# Supplementary note: heavy- and light-chain mutations at the CysO interface of an antibody Fv

## The covered surface and the starting design

The antibody Fv covers a compact patch of the bacterial sulfur carrier protein CysO, where a short helix, a second helical stretch, the end of a strand and the C-terminal tail come together. The patch mixes greasy side chains with positively charged arginines. No measured affinity supports anything below: structures and outcomes alike are computed predictions.

Target, CysO: MNVTVSIPTILRPHTGGQKRVSASGDTLGAVISDLEANYSGISERLVDNGKLHRFVNIYVNDEDVRFSGGLDTEIADGDSVTILPAVAGG

Starting design, heavy then light chain: VH: QVQLQESGPGLVKPSETLSLTCTVSGYSISSRNFWGWIRQPPGKGLEWIGSIDSSGITNYNPSLKTRVTISVDTSKNQFSLKLSSVTAADTAVYYCARLGLRIRDDGELSEDGEAIWGQGTMVTVSS VL: QSALTQPPSASGSPGQSVTISCTGTSSDGVVLDFASWYQQHPGKAPKLMIYEVSKRASGVPDRFSGSKSGNTASLTVSGLQAEDEADYYCSSVDTLMEMVFGGGTKLTVL

Modelled complex:
Amino acid sequence: MNVTVSIPTILRPHTGGQKRVSASGDTLGAVISDLEANYSGISERLVDNGKLHRFVNIYVNDEDVRFSGGLDTEIADGDSVTILPAVAGG
Amino acid sequence: QVQLQESGPGLVKPSETLSLTCTVSGYSISSRNFWGWIRQPPGKGLEWIGSIDSSGITNYNPSLKTRVTISVDTSKNQFSLKLSSVTAADTAVYYCARLGLRIRDDGELSEDGEAIWGQGTMVTVSS
Amino acid sequence: QSALTQPPSASGSPGQSVTISCTGTSSDGVVLDFASWYQQHPGKAPKLMIYEVSKRASGVPDRFSGSKSGNTASLTVSGLQAEDEADYYCSSVDTLMEMVFGGGTKLTVL
Repeated sequence: MNVTVSIPTILRPHTGGQKRVSASGDTLGAVISDLEANYSGISERLVDNGKLHRFVNIYVNDEDVRFSGGLDTEIADGDSVTILPAVAGG
Repeated sequence: QVQLQESGPGLVKPSETLSLTCTVSGYSISSRNFWGWIRQPPGKGLEWIGSIDSSGITNYNPSLKTRVTISVDTSKNQFSLKLSSVTAADTAVYYCARLGLRIRDDGELSEDGEAIWGQGTMVTVSS
Repeated sequence: QSALTQPPSASGSPGQSVTISCTGTSSDGVVLDFASWYQQHPGKAPKLMIYEVSKRASGVPDRFSGSKSGNTASLTVSGLQAEDEADYYCSSVDTLMEMVFGGGTKLTVL
């Protein structure tokens, strides 16, 4: 499964400044592992103790993955993954 | 006009807790800003202590993390610093600030707010 | 142990230009897109001069400018005046949203 991942400004040091990168995997967790293989250090900003890090939100096709299985969220070919800083409502 | 003002004791005994309050006027502390404490030992550089966001989520300097508590009181439009177990090394000018970082409506982090600092308050740790 | 490195001093004559560098490393995760510059005169609070790399704070003259290239942010002060003699600090954030300050640069106007 090939996906486009949108990288927030705060994490772009890991991607050499790239705003969008390609990744592969059949779950969100696998996509994050693939990102780490190409962009060292990014996984520890996205995952904490086997769960999504509290400082980020991740969306698959505009749906917050916390409501679709977190790291186990299934990924289809051509899906869009968006990573943003976490915020309290507002 | 947005103003920040530090208040609290200027003298703290070793091993006690340093406690400061920042009063914010002309701006709501519940806004999408980050609110921080920064200190400067005499003759030395600036050191970030920690910050708190609009949701009450804190972020602390790792070197101070075990001794620092930052909290917010939205009803008084104030945020505070407690630094426990102080030593002479904690002698510094302490500043509160509205930091420049904000979360935009699109969810991205940007620095579209101008940082505003208080005047600073000297805290001396001495017996 | 700052993740941002500044020269400890800089100098120039009245009317000249000076550039102060602020260098991070990619391994420290510093995000220079949020680089800011502060001016501090002795005994005073820091004053914001530049934020978000190149935006001047309110009331700051346009002879103060900021830029970045790679892992280095730069403050340029043109048309140096005696009152520009001060300490200058860069700041930014890292990928954990921890605020970072450079060690400061003492600017002397000769």

Residues are numbered sequentially along each chain, not by an antibody scheme.

In the starting model, heavy E108 anchors the target's first helix, with a salt bridge to R12 and hydrogen bonds to T9. Heavy L109 rests on I10 and P85, heavy I103 covers P85 and V87, and heavy S55 sits against A88. From the light chain, V31 meets T9, I10 and P13, D33 and F34 reach T9, M97 covers I10, T95 spans L11, P13 and H14 with a hydrogen bond to R45, and L96 lies on R45.

## Light V31L + D94W

This double mutant ranks lower than the starting design, which remains the best design so far. Light V31 fills a greasy spot between target T9, I10 and P13, while light D94 only grazes I10. The mutant yields no reliable placement for either new side chain. Both are larger than the originals, so crowding is a possible cause, but the pair cannot be separated here.

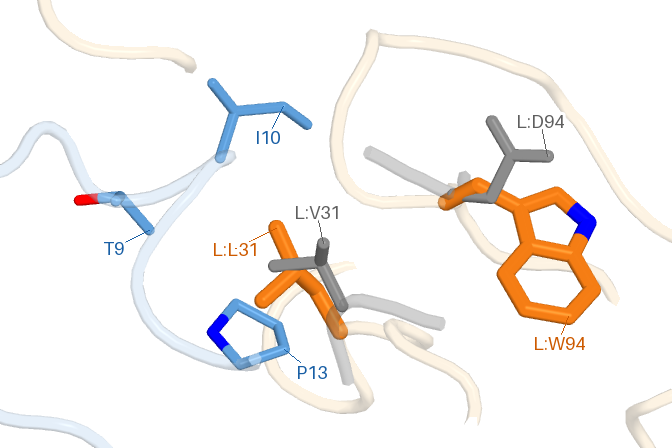
Light V31L and D94W near target T9, I10 and P13, with the old side chains in gray, the new ones in orange and the target in blue. These views use one predicted model apiece and draw its polar contacts as dashes; the description keeps to bonds found in a majority of the models.

## Light V31I

Alone, this mutation weakens the modelled interaction, and V31 stays. Isoleucine is as hydrophobic as valine and only slightly larger, yet the contacts with target T9, I10 and P13 are no longer modelled with confidence. Since greasiness is preserved, the likelier inference is that this spot has little room to spare.

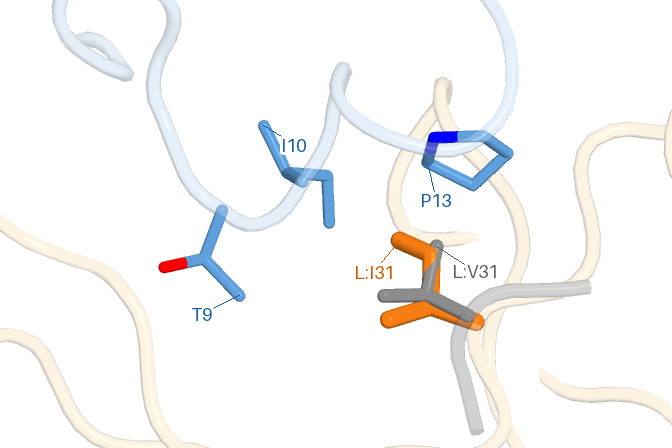
Light V31I beside target T9, I10 and P13.

## Heavy I103S + G107E

Predicted affinity decreases, so neither mutation is carried forward. Heavy I103 covers target P85 and V87, a hydrophobic pairing, and heavy G107 lightly touches L84 and P85. Serine is smaller and polar, which probably suits P85 and V87 less well. G107E also brings a bulky negative charge to a greasy edge, and the shares of the two remain unknown.

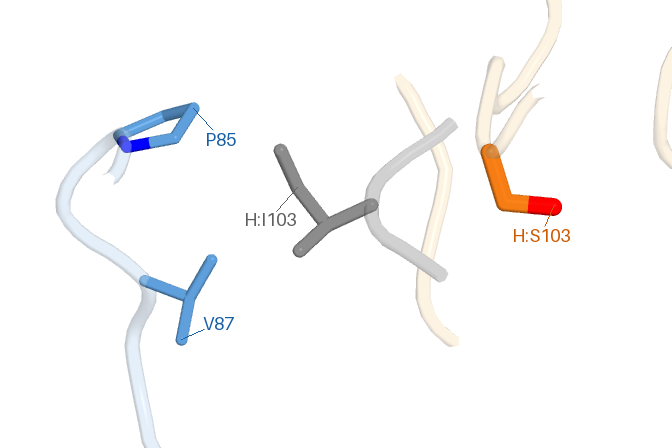
Heavy I103S laid onto the earlier design's pose, with target P85 and V87.

## Light G29S + V30L + T95L

The triple mutant is expected to hurt binding, and the starting design is kept. Light G29 and V30 make only slight contact with target P13. Light T95 does more, touching L11, P13 and H14 and hydrogen-bonding to R45. Leucine's side chain cannot form that hydrogen bond, a plausible part of the loss, though no single mutation can be blamed.

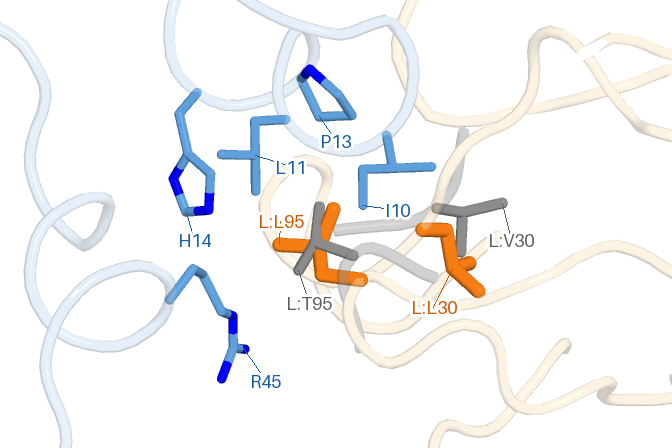
Light T95L and V30L near target I10, L11, P13, H14 and R45.

## Heavy S55W + D106V

This mutant ranks lower, leaving the best design so far unchanged. Heavy S55 is a small residue resting on target A88, and heavy D106 just reaches L84. Tryptophan is far bulkier than serine and may not fit where S55 sits. D106V removes a negative charge at the same time, so the cause stays shared.

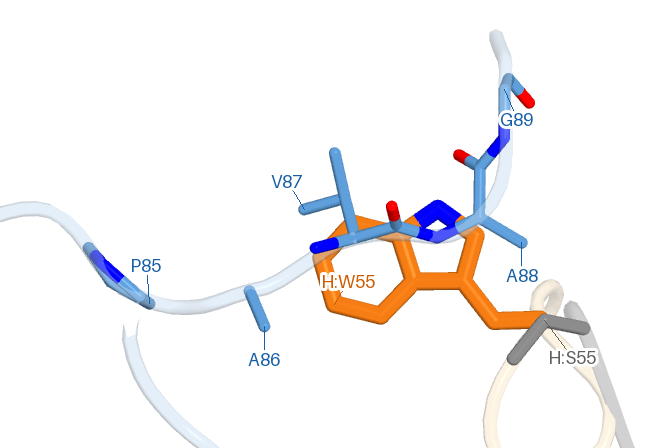
Heavy S55W laid onto the earlier design's pose, with target P85, A86, V87, A88 and G89.

## Heavy R32N + L109F

The modelled interaction gets weaker, and both original residues stay. Heavy R32 lies at the margin, brushing target G90, whereas heavy L109 sits on I10 and P85. The model no longer places either replacement dependably. Asparagine gives up arginine's charge and length while phenylalanine adds an aromatic ring, and this pair alone does not say which matters.

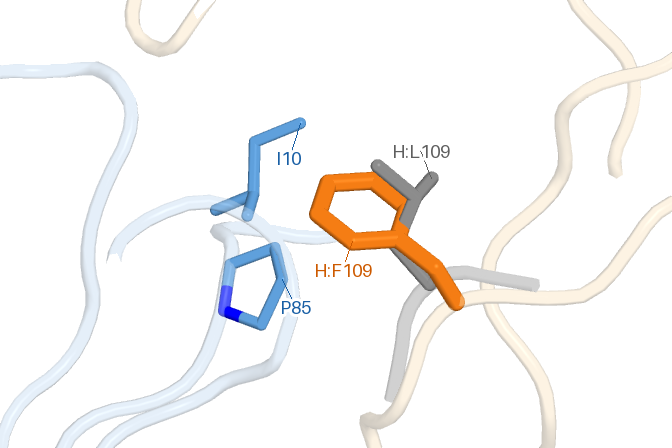
Heavy L109F, from the double mutant, against target I10 and P85.

## Heavy L109F

On its own, this mutation also lowers the predicted ranking, so L109 is retained. L109F is therefore unfavorable without any help from R32N. Both leucine and phenylalanine are hydrophobic, which suggests that the larger, flat ring suits the space by target I10 and P85 less well than leucine does.

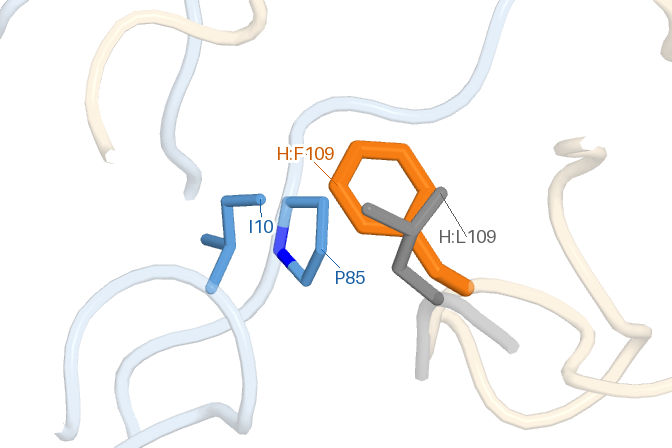
Heavy L109F as a single mutation, with target I10 and P85.

## Heavy I57F + light L96W

Predicted affinity increases, and this double mutant becomes the best design so far. Heavy I57 had slight contact with target R54 and F55; F57 now settles against F55. Light L96 touched only R45, while W96 covers R45, H53 and F55. Larger aromatic side chains probably offer more surface to this part of the target, although the gain belongs to the pair.

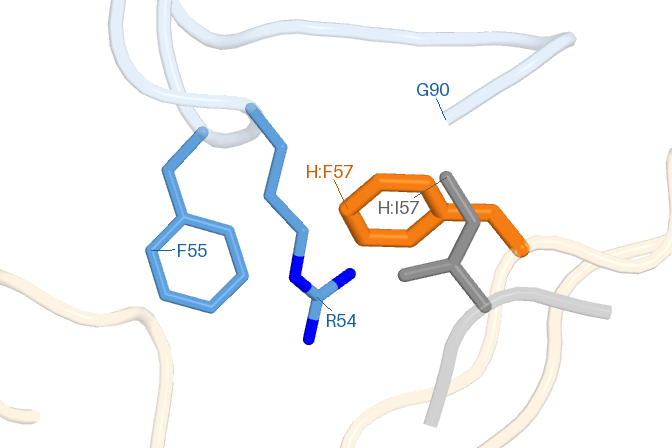
Heavy I57F near target R54, F55 and G90.

## Heavy S55T + F57M

The predicted ranking is essentially unchanged, and the mutations are not carried forward. Heavy T55 still rests on target A88, and M57 still meets F55. Light W96 loses its contact with F55. Threonine is only a little larger than serine, and methionine remains hydrophobic, which may be why the pair is tolerated.

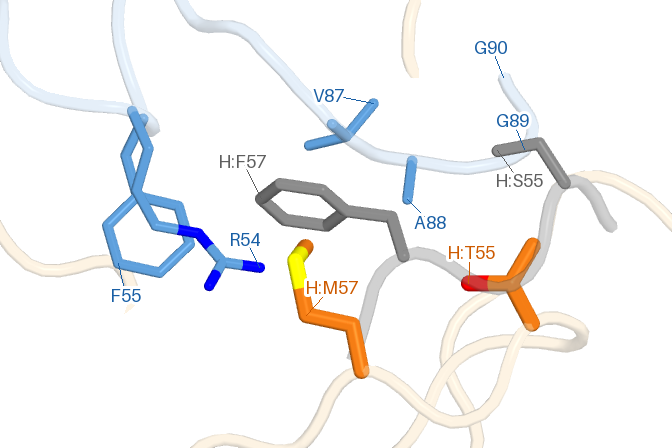
Heavy F57M and S55T near target R54, F55, V87, A88, G89 and G90.

## Light F34Y + V93L

This mutant ranks higher and becomes the best design so far. Light Y34 keeps the contacts that F34 had with target T9 and I10. Light V93 was marginal, but the larger L93 now reaches I10 properly. That extra hydrophobic contact may help, despite two losses elsewhere: heavy L109's contact with I10 and a hydrogen bond from heavy T58's backbone to R54. The two mutations are not tested apart.

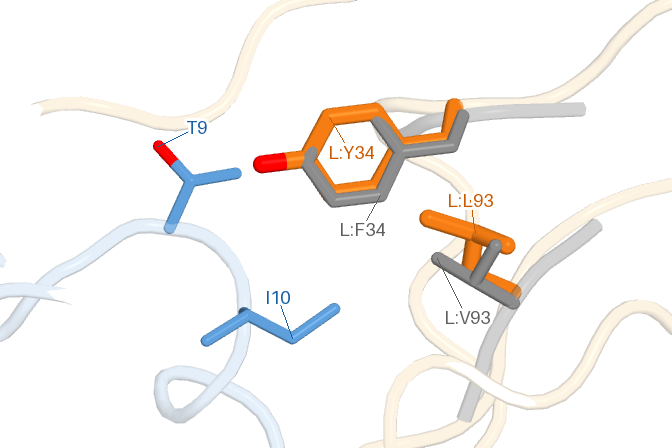
Light F34Y and V93L beside target T9 and I10.

## Light D33S + Y34R + M97W

Predicted affinity falls sharply, and all three original residues stay. Light D33 touches target T9, Y34 lies on T9 and I10, and M97 covers I10, so the triple mutant disturbs one continuous contact area. Y34R trades an aromatic ring for a positive charge, a doubtful match for I10. The model gives no dependable arrangement from which to apportion the damage.

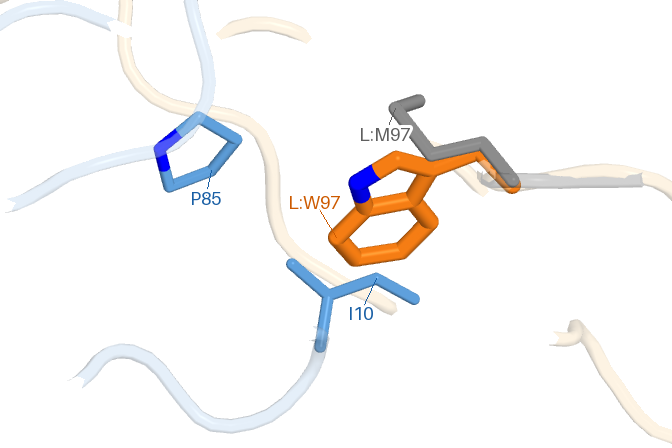
Light M97W laid onto the earlier design's pose, with target I10 and P85.

## Heavy F57I + L99V + light T95N

The modelled interaction becomes much weaker, and the best design so far stands. Heavy F57 contacts target F55 and A88, and light T95 holds P13 and H14 with a hydrogen bond to R45. Heavy L99 has no lasting target contact. Asparagine is polar like threonine, so lost hydrogen-bonding ability is not an obvious explanation. The contacts do not show which mutation is responsible.

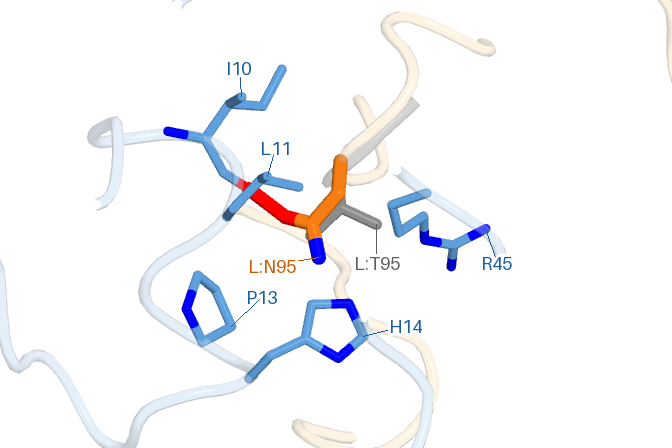
Light T95N near target I10, L11, P13, H14 and R45.

## Heavy E108Q + light Y34R

This double mutant ranks far lower and is not adopted. Heavy E108 touches target P8, hydrogen-bonds to both T9 and its backbone, and forms a salt bridge with R12. Glutamine is similar in size but uncharged, so it cannot make that salt bridge. This is a likely contributor, but Y34R alters the neighboring contact with T9 and I10 as well.

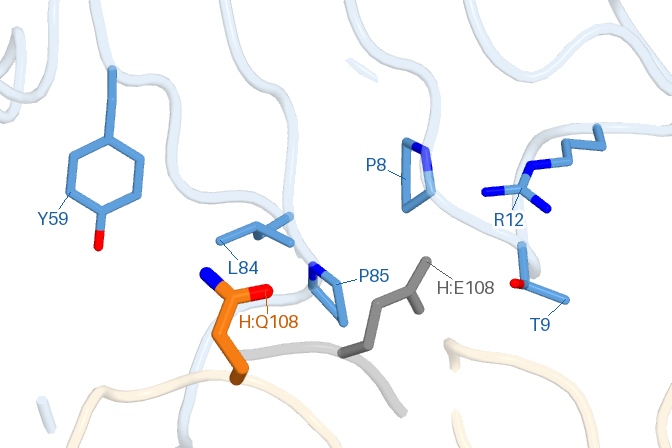
Heavy E108Q laid onto the earlier design's pose, with target P8, T9, R12, Y59, L84 and P85.

## Heavy I103Q + E108L + light V31R

The triple mutant is expected to hurt binding badly, and none of it is kept. It puts polar glutamine at the hydrophobic contact with target P85 and V87, a greasy leucine where E108 pairs with R12, and a charged arginine where V31 meets T9, I10 and P13. Each swap mismatches the chemistry it faces, a reasonable explanation for the combined loss but not for any one share.

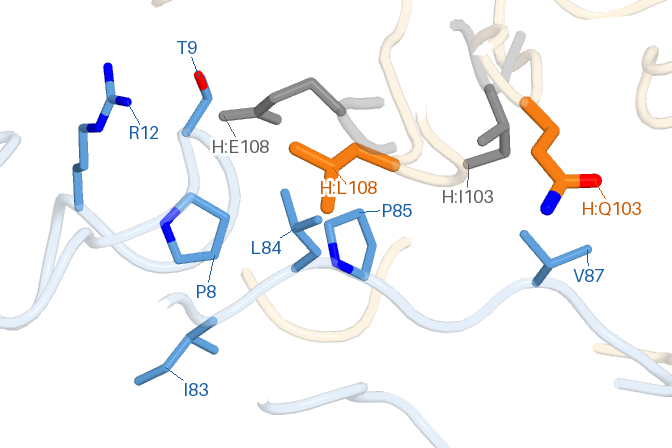
Heavy E108L and I103Q laid onto the earlier design's pose, with target P8, T9, R12, I83, L84, P85 and V87.

## Heavy D53E

This single mutation strengthens the modelled interaction, and the mutant becomes the best design so far. Heavy D53 had only a fleeting contact with target A88; E53 now lies against V87. Glutamate keeps the negative charge but is longer, so added reach is the likely benefit. Heavy F57 also gains contact with V87, and the hydrogen bond from T58's backbone to R54 returns.

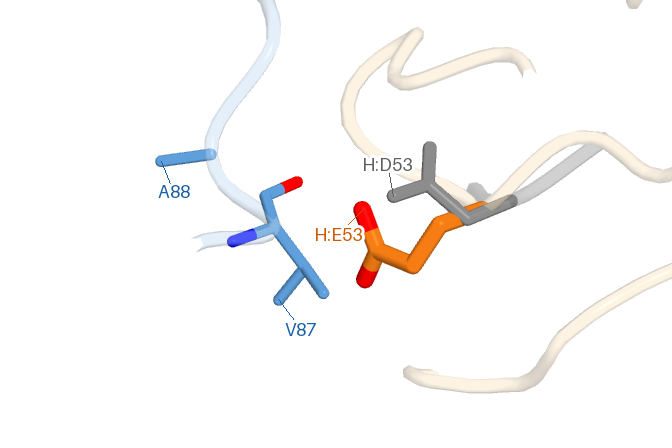
Heavy D53E beside target V87 and A88.

## Heavy G107V + light Y34E

Predicted affinity drops a long way, and both original residues remain. Heavy G107 is a minor contact near target L84 and P85, whereas light Y34 covers T9 and I10. Glutamate replaces tyrosine's ring with a negative charge, probably a poor partner for I10. Valine also adds bulk at position 107, so the mutations share the result.

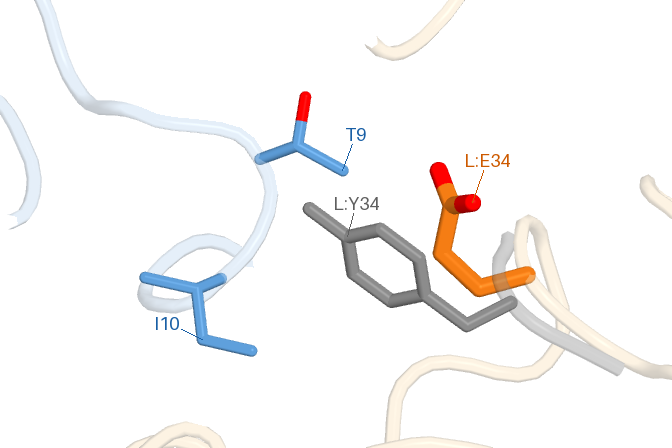
Light Y34E laid onto the earlier design's pose, with target T9 and I10.

## Heavy F57I + R102Q + light E98R

The triple mutant ranks higher and becomes the best design so far. Heavy I57 contacts target R54 and F55, where F57 had met F55 and V87. Heavy E53 gains a hydrogen bond to the backbone of A88, which may help. Against this, T58's backbone bond to R54 and light W96's contact with F55 disappear. Heavy Q102 and light R98 have no steady target contact, so their share is unexplained.

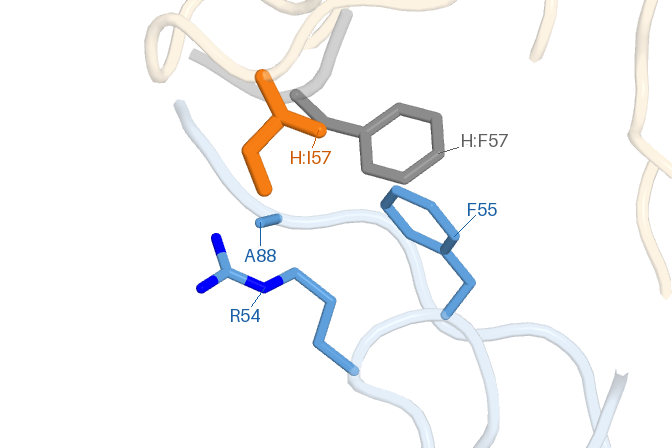
Heavy F57I, with the old binder laid onto the new pose, near target R54, F55 and A88.

## The best design overall

This last mutant is the best overall, with a predicted affinity far above that of the starting design and a modelled interface of moderate confidence. It differs from the start by heavy D53E and R102Q and light F34Y, V93L, L96W and E98R; heavy position 57 is isoleucine again.

Final design, heavy then light chain: VH: QVQLQESGPGLVKPSETLSLTCTVSGYSISSRNFWGWIRQPPGKGLEWIGSIESSGITNYNPSLKTRVTISVDTSKNQFSLKLSSVTAADTAVYYCARLGLQIRDDGELSEDGEAIWGQGTMVTVSS VL: QSALTQPPSASGSPGQSVTISCTGTSSDGVVLDYASWYQQHPGKAPKLMIYEVSKRASGVPDRFSGSKSGNTASLTVSGLQAEDEADYYCSSLDTWMRMVFGGGTKLTVL

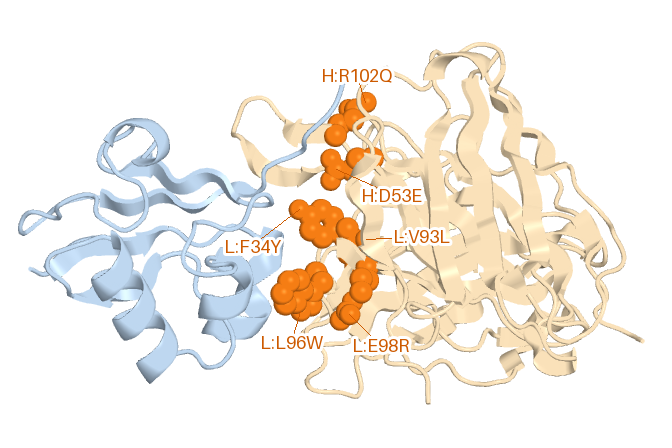
The whole final complex, with the target in pale blue, the binder in pale orange and the side chains that differ from the start as orange spheres.

## What this target wants from a binder

The predictions favor a negative charge at heavy 108, facing target R12 and T9; both replacements there fare far worse, though always in company. Around I10 and P13 they favor snug hydrophobic contacts. Valine at light 31 is preferred to isoleucine, and leucine at heavy 109 to phenylalanine, each shown by a single mutation. Light 34 suits an aromatic residue, with charged replacements to be avoided, and leucine at light 93 looks useful; neither effect is isolated.

Along P85, V87 and A88, the predictions favor a hydrophobic residue at heavy 103, a small one at heavy 55 and glutamate at heavy 53, the last supported on its own. Threonine at light 95 is worth keeping near R45, and tryptophan at light 96 appears in a favorable pair. Heavy 57 should stay hydrophobic, but its best side chain is unsettled: isoleucine appears in both a much weaker mutant and the best one.